# Fitting a helical minibinder to a Clostridium DUF669 protein

The chemical problem at this site was how to cover exposed hydrophobic side chains while accommodating the charged and polar groups among them. Burying a leucine or valine is usually favorable, but taking water away from a lysine or a backbone amide has a cost unless a new partner replaces it. Our target, a DUF669 domain-containing protein from Clostridium, presented this mixture on a surface made mostly of strands and loops.

The target sequence: MAVKKVSHIIRPQVTSRIVDENQVIQLEEIQPKFGNGTERAIILGFEATTPATSKGRFVKRAKVTFAIGEYQLNQNFLLINYPGQLIYQLFMAVVGRTNNVTIDELLNKEVGLELKNVTTDKGIYTNVTRIFNVSELQEQEEDSHEETAEE

The starting minibinder, 69 residues long: SEYVRTLEDLERLFERFKRGELTKDEVVRILREAGVADAEDYVNFLDGNEASDEETRFIAELALEEIRQ

In silico complex, binder last:
Amino acid sequence: MAVKKVSHIIRPQVTSRIVDENQVIQLEEIQPKFGNGTERAIILGFEATTPATSKGRFVKRAKVTFAIGEYQLNQNFLLINYPGQLIYQLFMAVVGRTNNVTIDELLNKEVGLELKNVTTDKGIYTNVTRIFNVSELQEQEEDSHEETAEE
Amino acid sequence: SEYVRTLEDLERLFERFKRGELTKDEVVRILREAGVADAEDYVNFLDGNEASDEETRFIAELALEEIRQ
């Protein structure tokens, strides 16, 4: 008796790759690392970066690394002593002055950051919009207990 | 939305901001899309009605340098 090998290959890949027609296809959601709003941060690093020049003027730049919880945020700074600049706000928030500030005075210090996510075609970017002394965070917590804003 | 790649694009963008035709958030978004990581600082420098033509060009050159990195 000849045993006929069933060589009619059932197209197994169709059934083997489809487990269940009702199976939900799960997609990963892309989420920003940070929300909008205020955060408490620690200054981990301050690195000079390549300055920019134009017609006999130049501005130094730096990258500051902040620790926010378990994440890090890198922020580039223009080293211009002008009110409104983030570097000005950083120096005032940590040291209370903008002259003769050293890197040692900044490292491992706490600051408050205000963060805003910007959605672009290339992704979600977290911007630092304001930098302030951590006492403002402490005052916010204490004010919620005191209540009544005399102001 | 708007796309900036050249010094002229940036100067035009910043002049529109200085004239009040664009909000700070709009300019920051356009700069971030172009690859300017420090967009907030650049816009803050221009804000306040005192940026001269020379200062505006200088900031545009800084932004352009970031775009081309």

The binder's second helix lay against target Lys116, Val118 and Tyr125, its third against the stretch from Leu78 to Leu86, and its fourth against the stretch from Ala52 to Val59. A script chose substitutions, and each candidate was built on the best design so far, which we will call the template. All the structures and effects were model-based predictions, and none was tested experimentally.

## R29M and E40D

We begin with a pair of substitutions. Binder Arg29, in helix 2, had rested on target Val118, and Glu40, in helix 3, on target Thr129. Following R29M and E40D, the candidate was predicted to bind more weakly, and it was set aside. It could not be placed reliably on the target, so contacts offered no explanation, and neither substitution could be blamed alone.

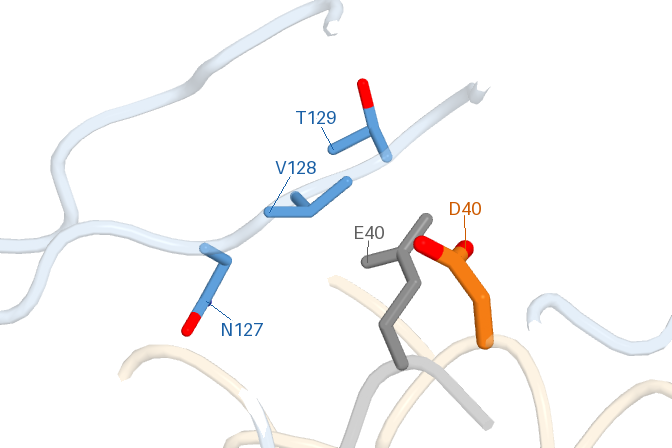
E40D beside target Asn127, Val128 and Thr129, with the old side chain gray, the new one orange and target residues blue. In every panel, a dashed line is a polar contact in that particular model; the text counts only contacts that most of the models share.

## A63I

Binder Ala63 sat in helix 4 without any consistent target contact. Relative to the template, A63I made this a far better binder in the prediction, and the candidate became the new template. Isoleucine made no lasting contact either. Its larger side chain may have improved the binder's own packing, but the interface did not explain the gain.

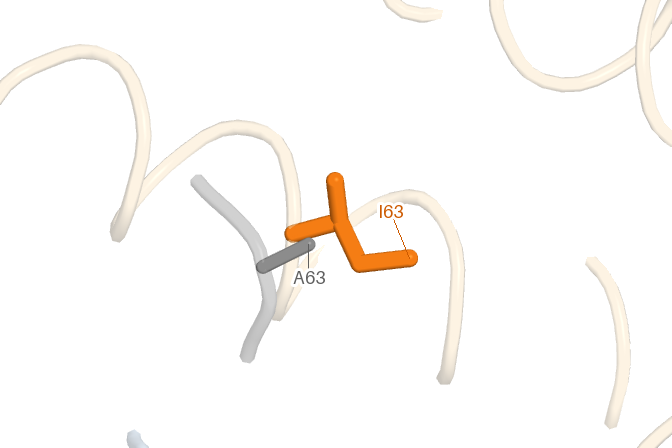
A63I, with no target residue close enough to be drawn.

## F45L

In helix 3, binder Phe45 lay against target Ile80, Tyr82 and Gln85. With F45L, the candidate ended up with about the same predicted binding, and the template kept phenylalanine. Leucine still reached Ile80 and Gln85 but lost Tyr82, suggesting that a smaller hydrophobic group could do much of the ring's work.

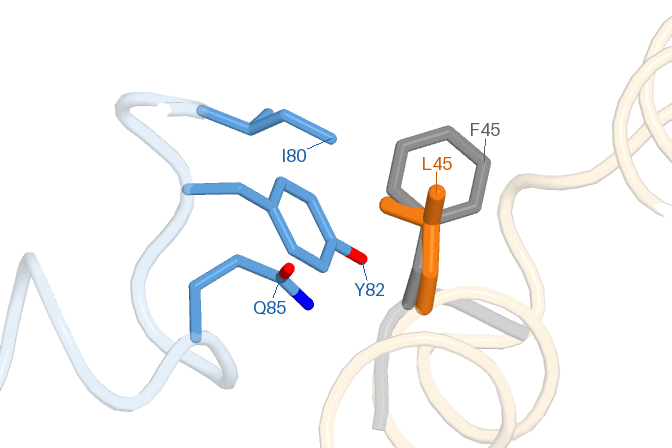
F45L with target Ile80, Tyr82 and Gln85.

## D47E and G48N

Neither binder Asp47, in helix 3, nor Gly48, in the following loop, had a regular partner on the target. With D47E and G48N applied, computed binding was enhanced, and both were carried forward. Glu47 still had no partner, while Asn48 took over the contact with target Tyr82 from binder Asn49. Binder Glu61 also gained a salt bridge to target Arg57. The loop may have settled more favorably, though either substitution could have been responsible.

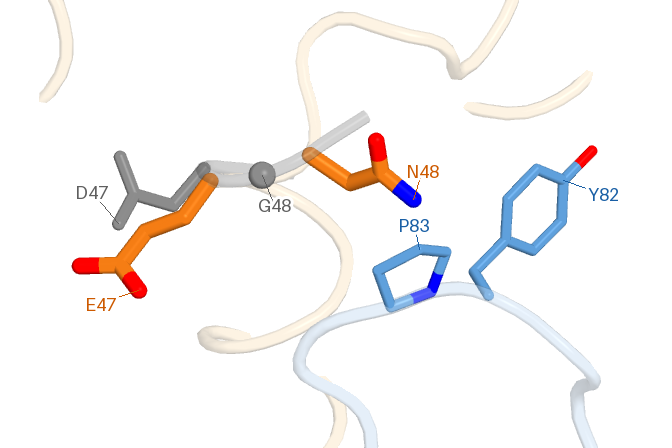
G48N and D47E near target Tyr82 and Pro83.

## E61K

Binder Glu61, in helix 4, now formed salt bridges with target Lys55 and Arg57. Given E61K, the model expected greatly diminished binding, so glutamate stayed. No dependable bound arrangement emerged. The likely reason was that reversing the charge turned attraction to this basic patch into repulsion.

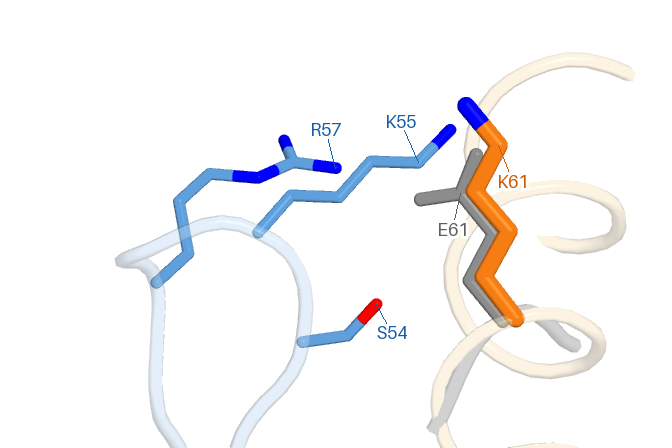
E61K, laid onto the earlier design's pose, with target Ser54, Lys55 and Arg57.

## E40I

We return to binder Glu40, which had leaned on target Thr129. Following E40I, the target was predicted to be bound better than by the template, and isoleucine was adopted. It packed against target Asn127, which lost its hydrogen bond to binder Arg32, while binder Asp38 gained one to target Asn76. A branched, nonpolar side chain plausibly fitted this strand surface better than a carboxylate.

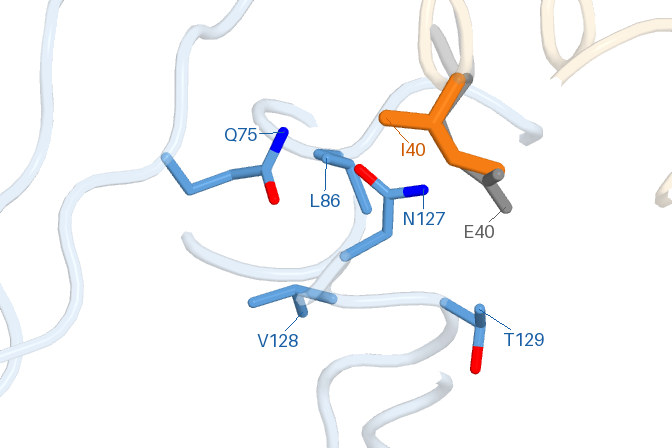
E40I among target Gln75, Leu86, Asn127, Val128 and Thr129.

## F58A

The binder's Phe58, in helix 4, covered the target's Arg57, Phe58 and Val59. As for F58A, the candidate ended up binding worse in the model and was dropped. Alanine reached only target Arg57, and binder Glu61 lost its salt bridge to target Lys55. A methyl group was probably too small to replace the ring's packing.

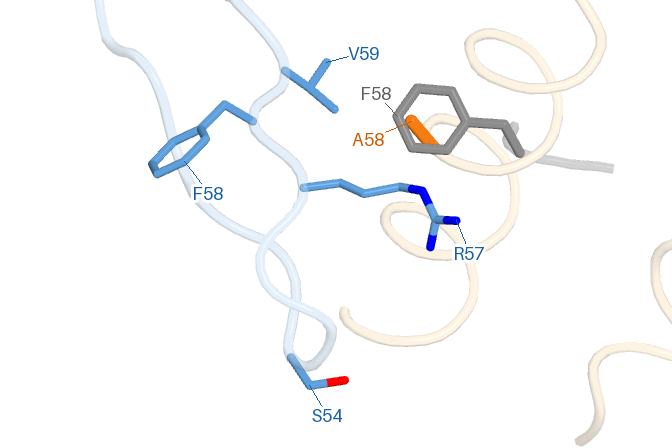
Binder F58A with target Ser54, Arg57, Phe58 and Val59.

## R32W and D41F

Binder Arg32, in helix 2, rested on target Tyr125. Binder Asp41, in helix 3, hydrogen-bonded to target Gln85 and the backbone of Leu78 and Leu86. Relative to the template, R32W and D41F made a far poorer predicted binder, and neither was kept.

The binder sat differently, with Trp32 against target Lys116, Val118 and Asn127, and Phe41 against target Val59, Leu78 and Ile80. Added bulk and the loss of aspartate's hydrogen bonds could both have contributed.

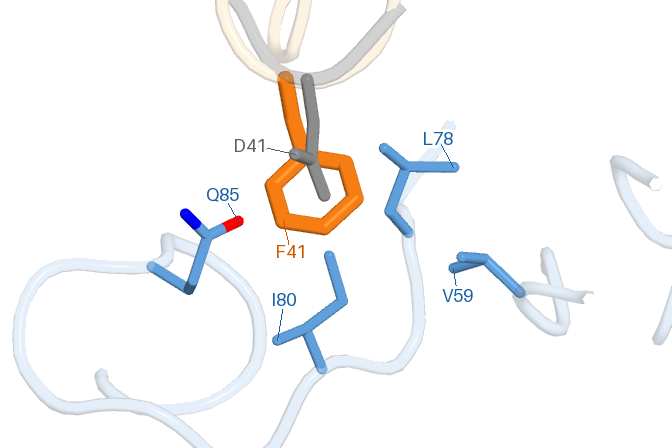
D41F, with the old binder laid onto the new pose, beside target Val59, Leu78, Ile80 and Gln85.

## R32V and F58I

This candidate replaced binder Arg32, on target Tyr125, and binder Phe58, on target residues 57 to 59. With R32V and F58I, predicted binding ended up worse, and the template stood. Val32 touched target Val118, Thr120 and Tyr125, while Ile58 kept target Arg57 and Val59 but missed Phe58. Binder Asp38 also lost its polar links to target Arg61 and Asn76. Those losses may have outweighed the new packing, though the substitutions' effects could not be separated.

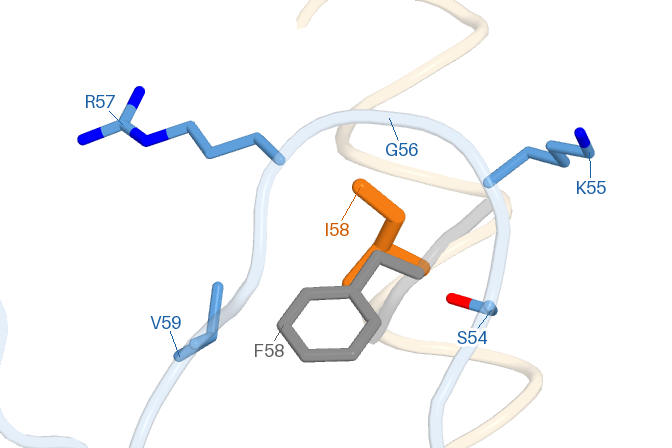
F58I, with the old binder laid onto the new pose, near target Ser54, Lys55, Arg57 and Val59.

## N44D

Binder Asn44, in helix 3, only grazed target Gly84, Gln85 and Leu86. With N44D applied, modelled binding was sharply reduced, and asparagine was retained. The candidate had no clear placement on the target. In the starting design, Asn44 had hydrogen-bonded to the Gly84 backbone, so perhaps that spot could not accommodate a charged group unable to donate a hydrogen bond.

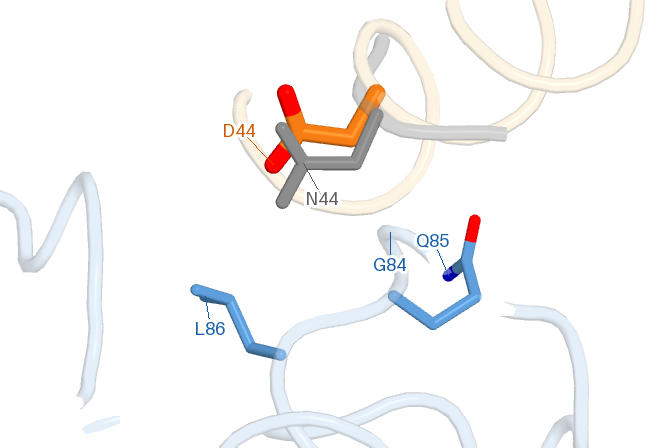
N44D beside target Gly84, Gln85 and Leu86.

## R32H and L62R

Binder Arg32 lay on target Tyr125, while Leu62, in helix 4, nestled against target Ala52, Thr53, Ser54 and Val59. Given R32H and L62R, the model expected much weaker binding, and the pair was discarded. His32 kept Tyr125 and hydrogen-bonded to target Asn127. Arg62 exchanged leucine's contacts for target Phe58 and brought its charge near target Arg61. Lost packing and repulsion made L62R the likelier cause, although it was never tried alone.

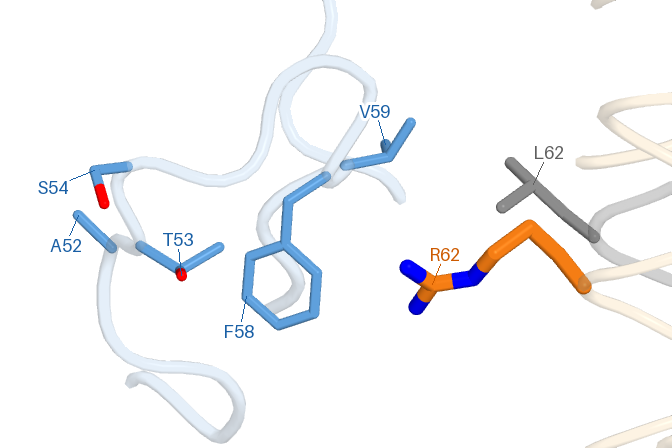
L62R with target Ala52, Thr53, Ser54, Phe58 and Val59.

## E66R

Farther along helix 4, binder Glu66 formed a salt bridge with target Arg61. Following E66R, the target was predicted to be bound far worse than by the template, which remained in place. Arginine now faced arginine, and binder Ile40 lost its contact with target Asn127. Repulsion probably unsettled the interface beyond the substituted position.

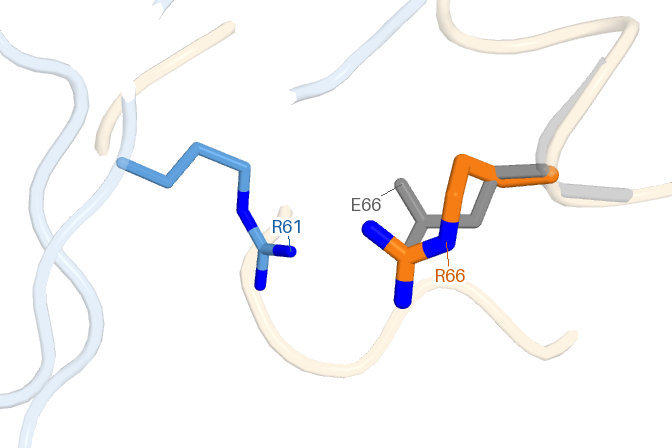
E66R beside target Arg61.

## F58E

Here the binder's Phe58, spanning target Arg57, Phe58 and Val59, became glutamate. Following F58E, the candidate was computed to bind much more weakly and was not retained. Glu58 formed a salt bridge with target Arg57 but lost target Phe58 and Val59. The ion pair apparently could not repay the lost hydrophobic contact.

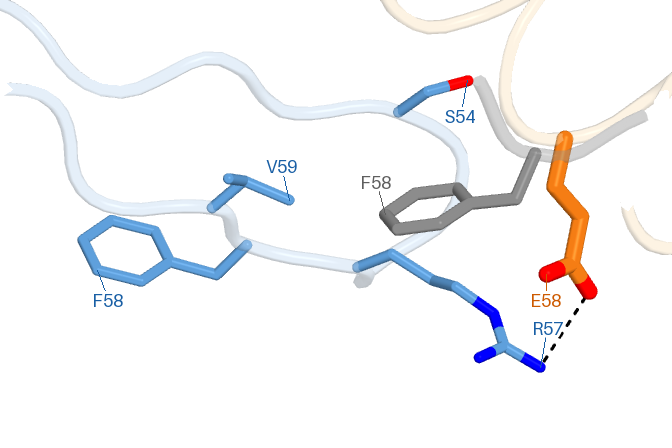
Binder F58E with target Ser54, Arg57, Phe58 and Val59.

## A60L

Binder Ala60, in helix 4, had no persistent contact with the target. Relative to the template, A60L made a better predicted binder, and it was carried forward. Leucine also stayed off the interface, although binder Glu54 gained a salt bridge to target Arg57. The effect was presumably indirect, perhaps through leucine steadying or repositioning the helix.

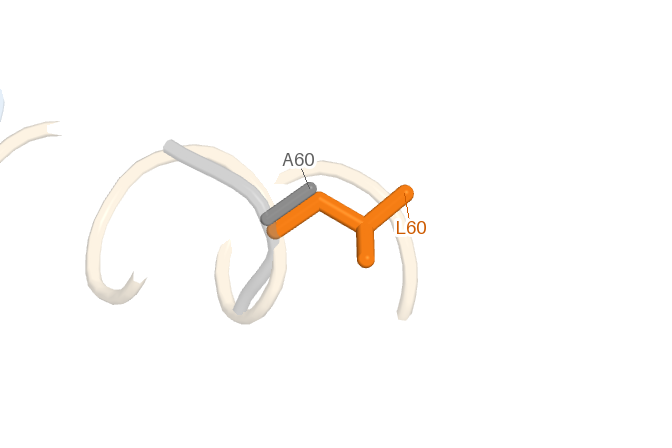
A60L, with no target residue near enough to be shown.

## I40A

Binder Ile40 was resting against target Asn127. As for I40A, the candidate ended up binding far worse in the prediction, so isoleucine stayed. Alanine made no sustained target contact, and the hydrogen bond from binder Asp38 to target Asn76 disappeared. This suggested that isoleucine's advantage over glutamate involved its size and shape, beyond simply removing a charge.

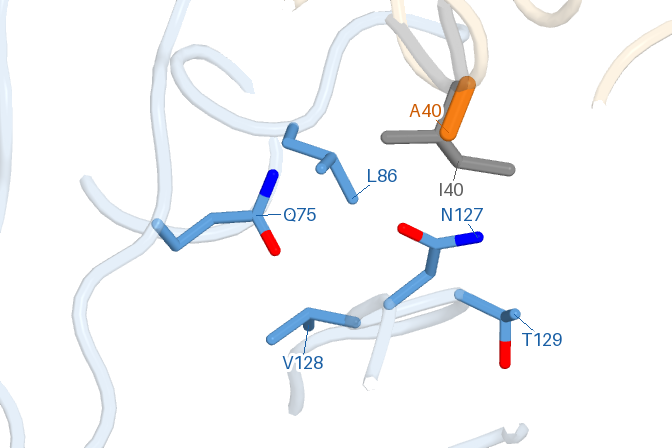
I40A among target Gln75, Leu86, Asn127, Val128 and Thr129.

## D41S

Next door, binder Asp41 hydrogen-bonded to target Gln85 and the main chain of Leu78 and Leu86. With D41S applied, expected binding was greatly reduced, and the template was unchanged. Serine still touched Leu78 and kept a backbone hydrogen bond to Gln85, but the bonds to both leucines were gone. A short hydroxyl probably could not bridge those backbone groups as the carboxylate had.

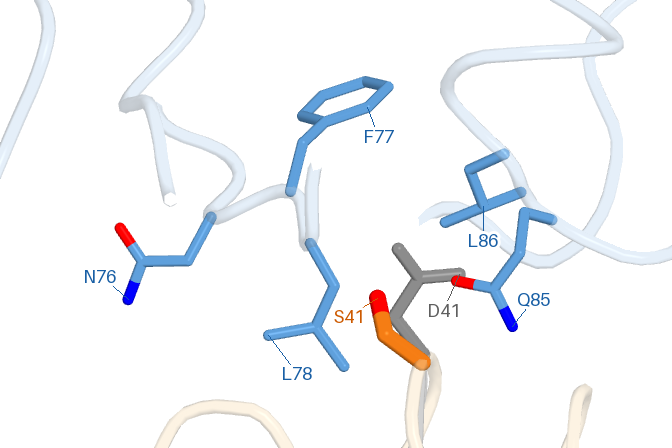
D41S with target Asn76, Phe77, Leu78, Gln85 and Leu86.

## A37E and Y42F

Binder Ala37, in the loop before helix 3, just brushed target Asn76, and Tyr42, within that helix, lay on target Leu78. Given A37E and Y42F, the model expected severely diminished binding, and neither was adopted. Glu37 hydrogen-bonded to Asn76 and Phe42 kept Leu78, so the local contacts did not explain the drop. Elsewhere, binder Arg32, Ile40 and Glu54 lost contacts, a disturbance that could have come from either substitution.

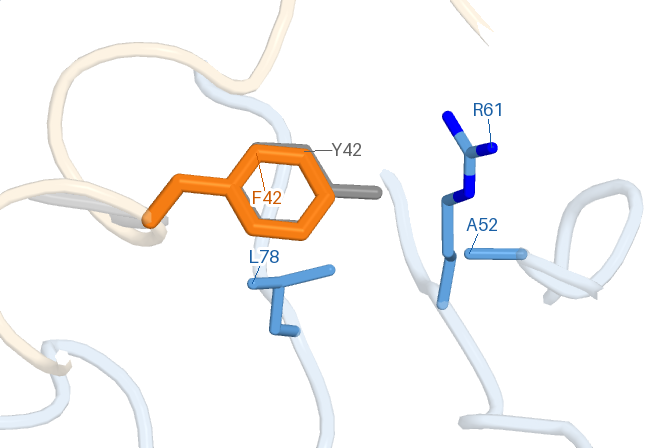
Y42F near target Ala52, Arg61 and Leu78.

## F58D

Aspartate next replaced the binder's Phe58, over target Arg57, Phe58 and Val59. Following F58D, the target was bound far worse in the model than by the template, and phenylalanine remained. Like glutamate, aspartate paired with target Arg57 and gave up the neighboring packing. Both acids brought larger setbacks than alanine, suggesting an added cost for partly burying a charge here.

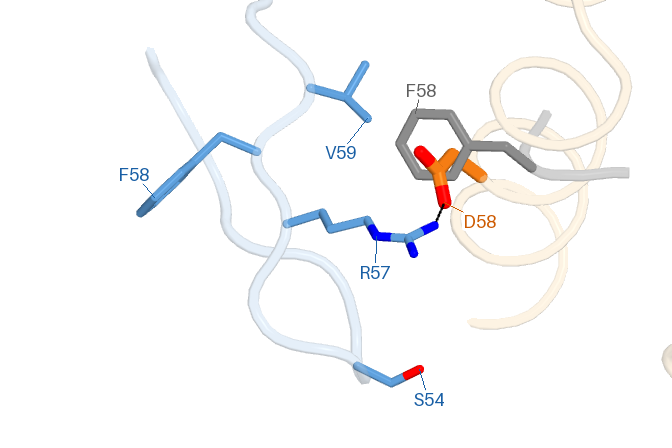
Binder F58D with target Ser54, Arg57, Phe58 and Val59.

## R29K

Back in helix 2, binder Arg29 lay across target Val118. Following R29K, the candidate was predicted to bind about as strongly as before, and the template kept arginine. Lysine preserved that contact and added a hydrogen bond to the backbone of target Thr119. Either long, basic side chain seemed able to serve.

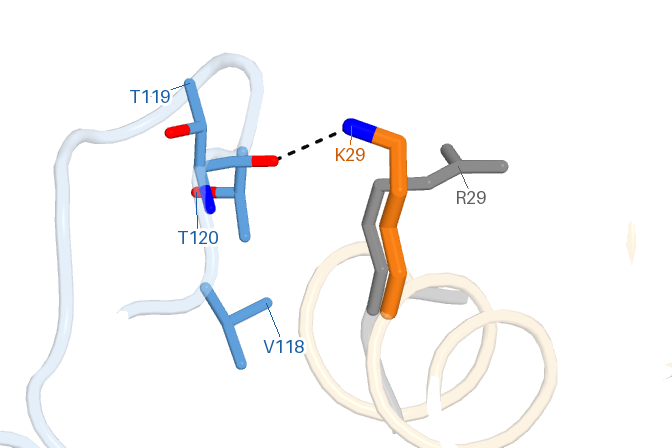
R29K beside target Val118, Thr119 and Thr120.

## What this target wanted from a binder

The best design carried E40I, D47E, G48N, A60L and A63I. It was predicted to bind far better than the starting design, with a confidently modelled interface.

Its sequence: SEYVRTLEDLERLFERFKRGELTKDEVVRILREAGVADAIDYVNFLENNEASDEETRFILELILEEIRQ

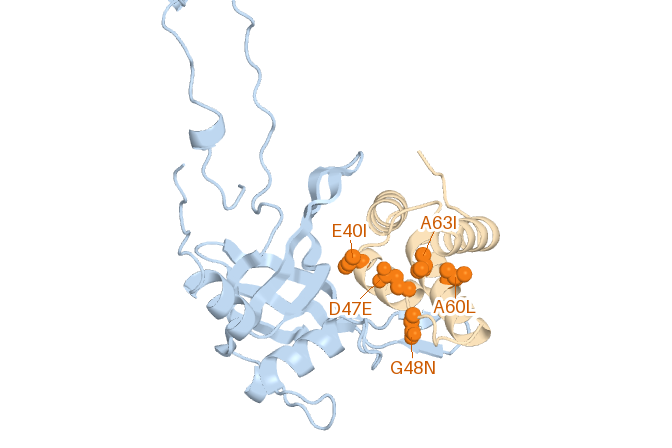
The whole final complex, with the target pale blue, the binder pale orange and side chains that differ from the start as orange spheres.

In binder helix 3, the predictions favored a substantial hydrophobic side chain at 40, aspartate at 41 to engage the target's backbone, and neutral asparagine at 44. Position 45 accepted phenylalanine or leucine, just as position 29 in helix 2 accepted arginine or lysine.

In helix 4, they favored hydrophobic packing bordered by acids. Binder Phe58 and, on less direct evidence, Leu62 suited the patch around target Val59, while binder Glu54, Glu61 and Glu66 paired with target Arg57, Lys55 and Arg61, respectively. Larger hydrophobic residues at binder positions 60 and 63 also helped, despite lacking direct target contacts.

The predictions argued against positive charge at binder positions 61 and 66, and probably 62, against negative charge at 44 and 58, and against small side chains at 40, 41 and 58. Across these candidates, a new salt bridge or hydrogen bond was no guarantee of better predicted binding, particularly when existing packing was lost along the way.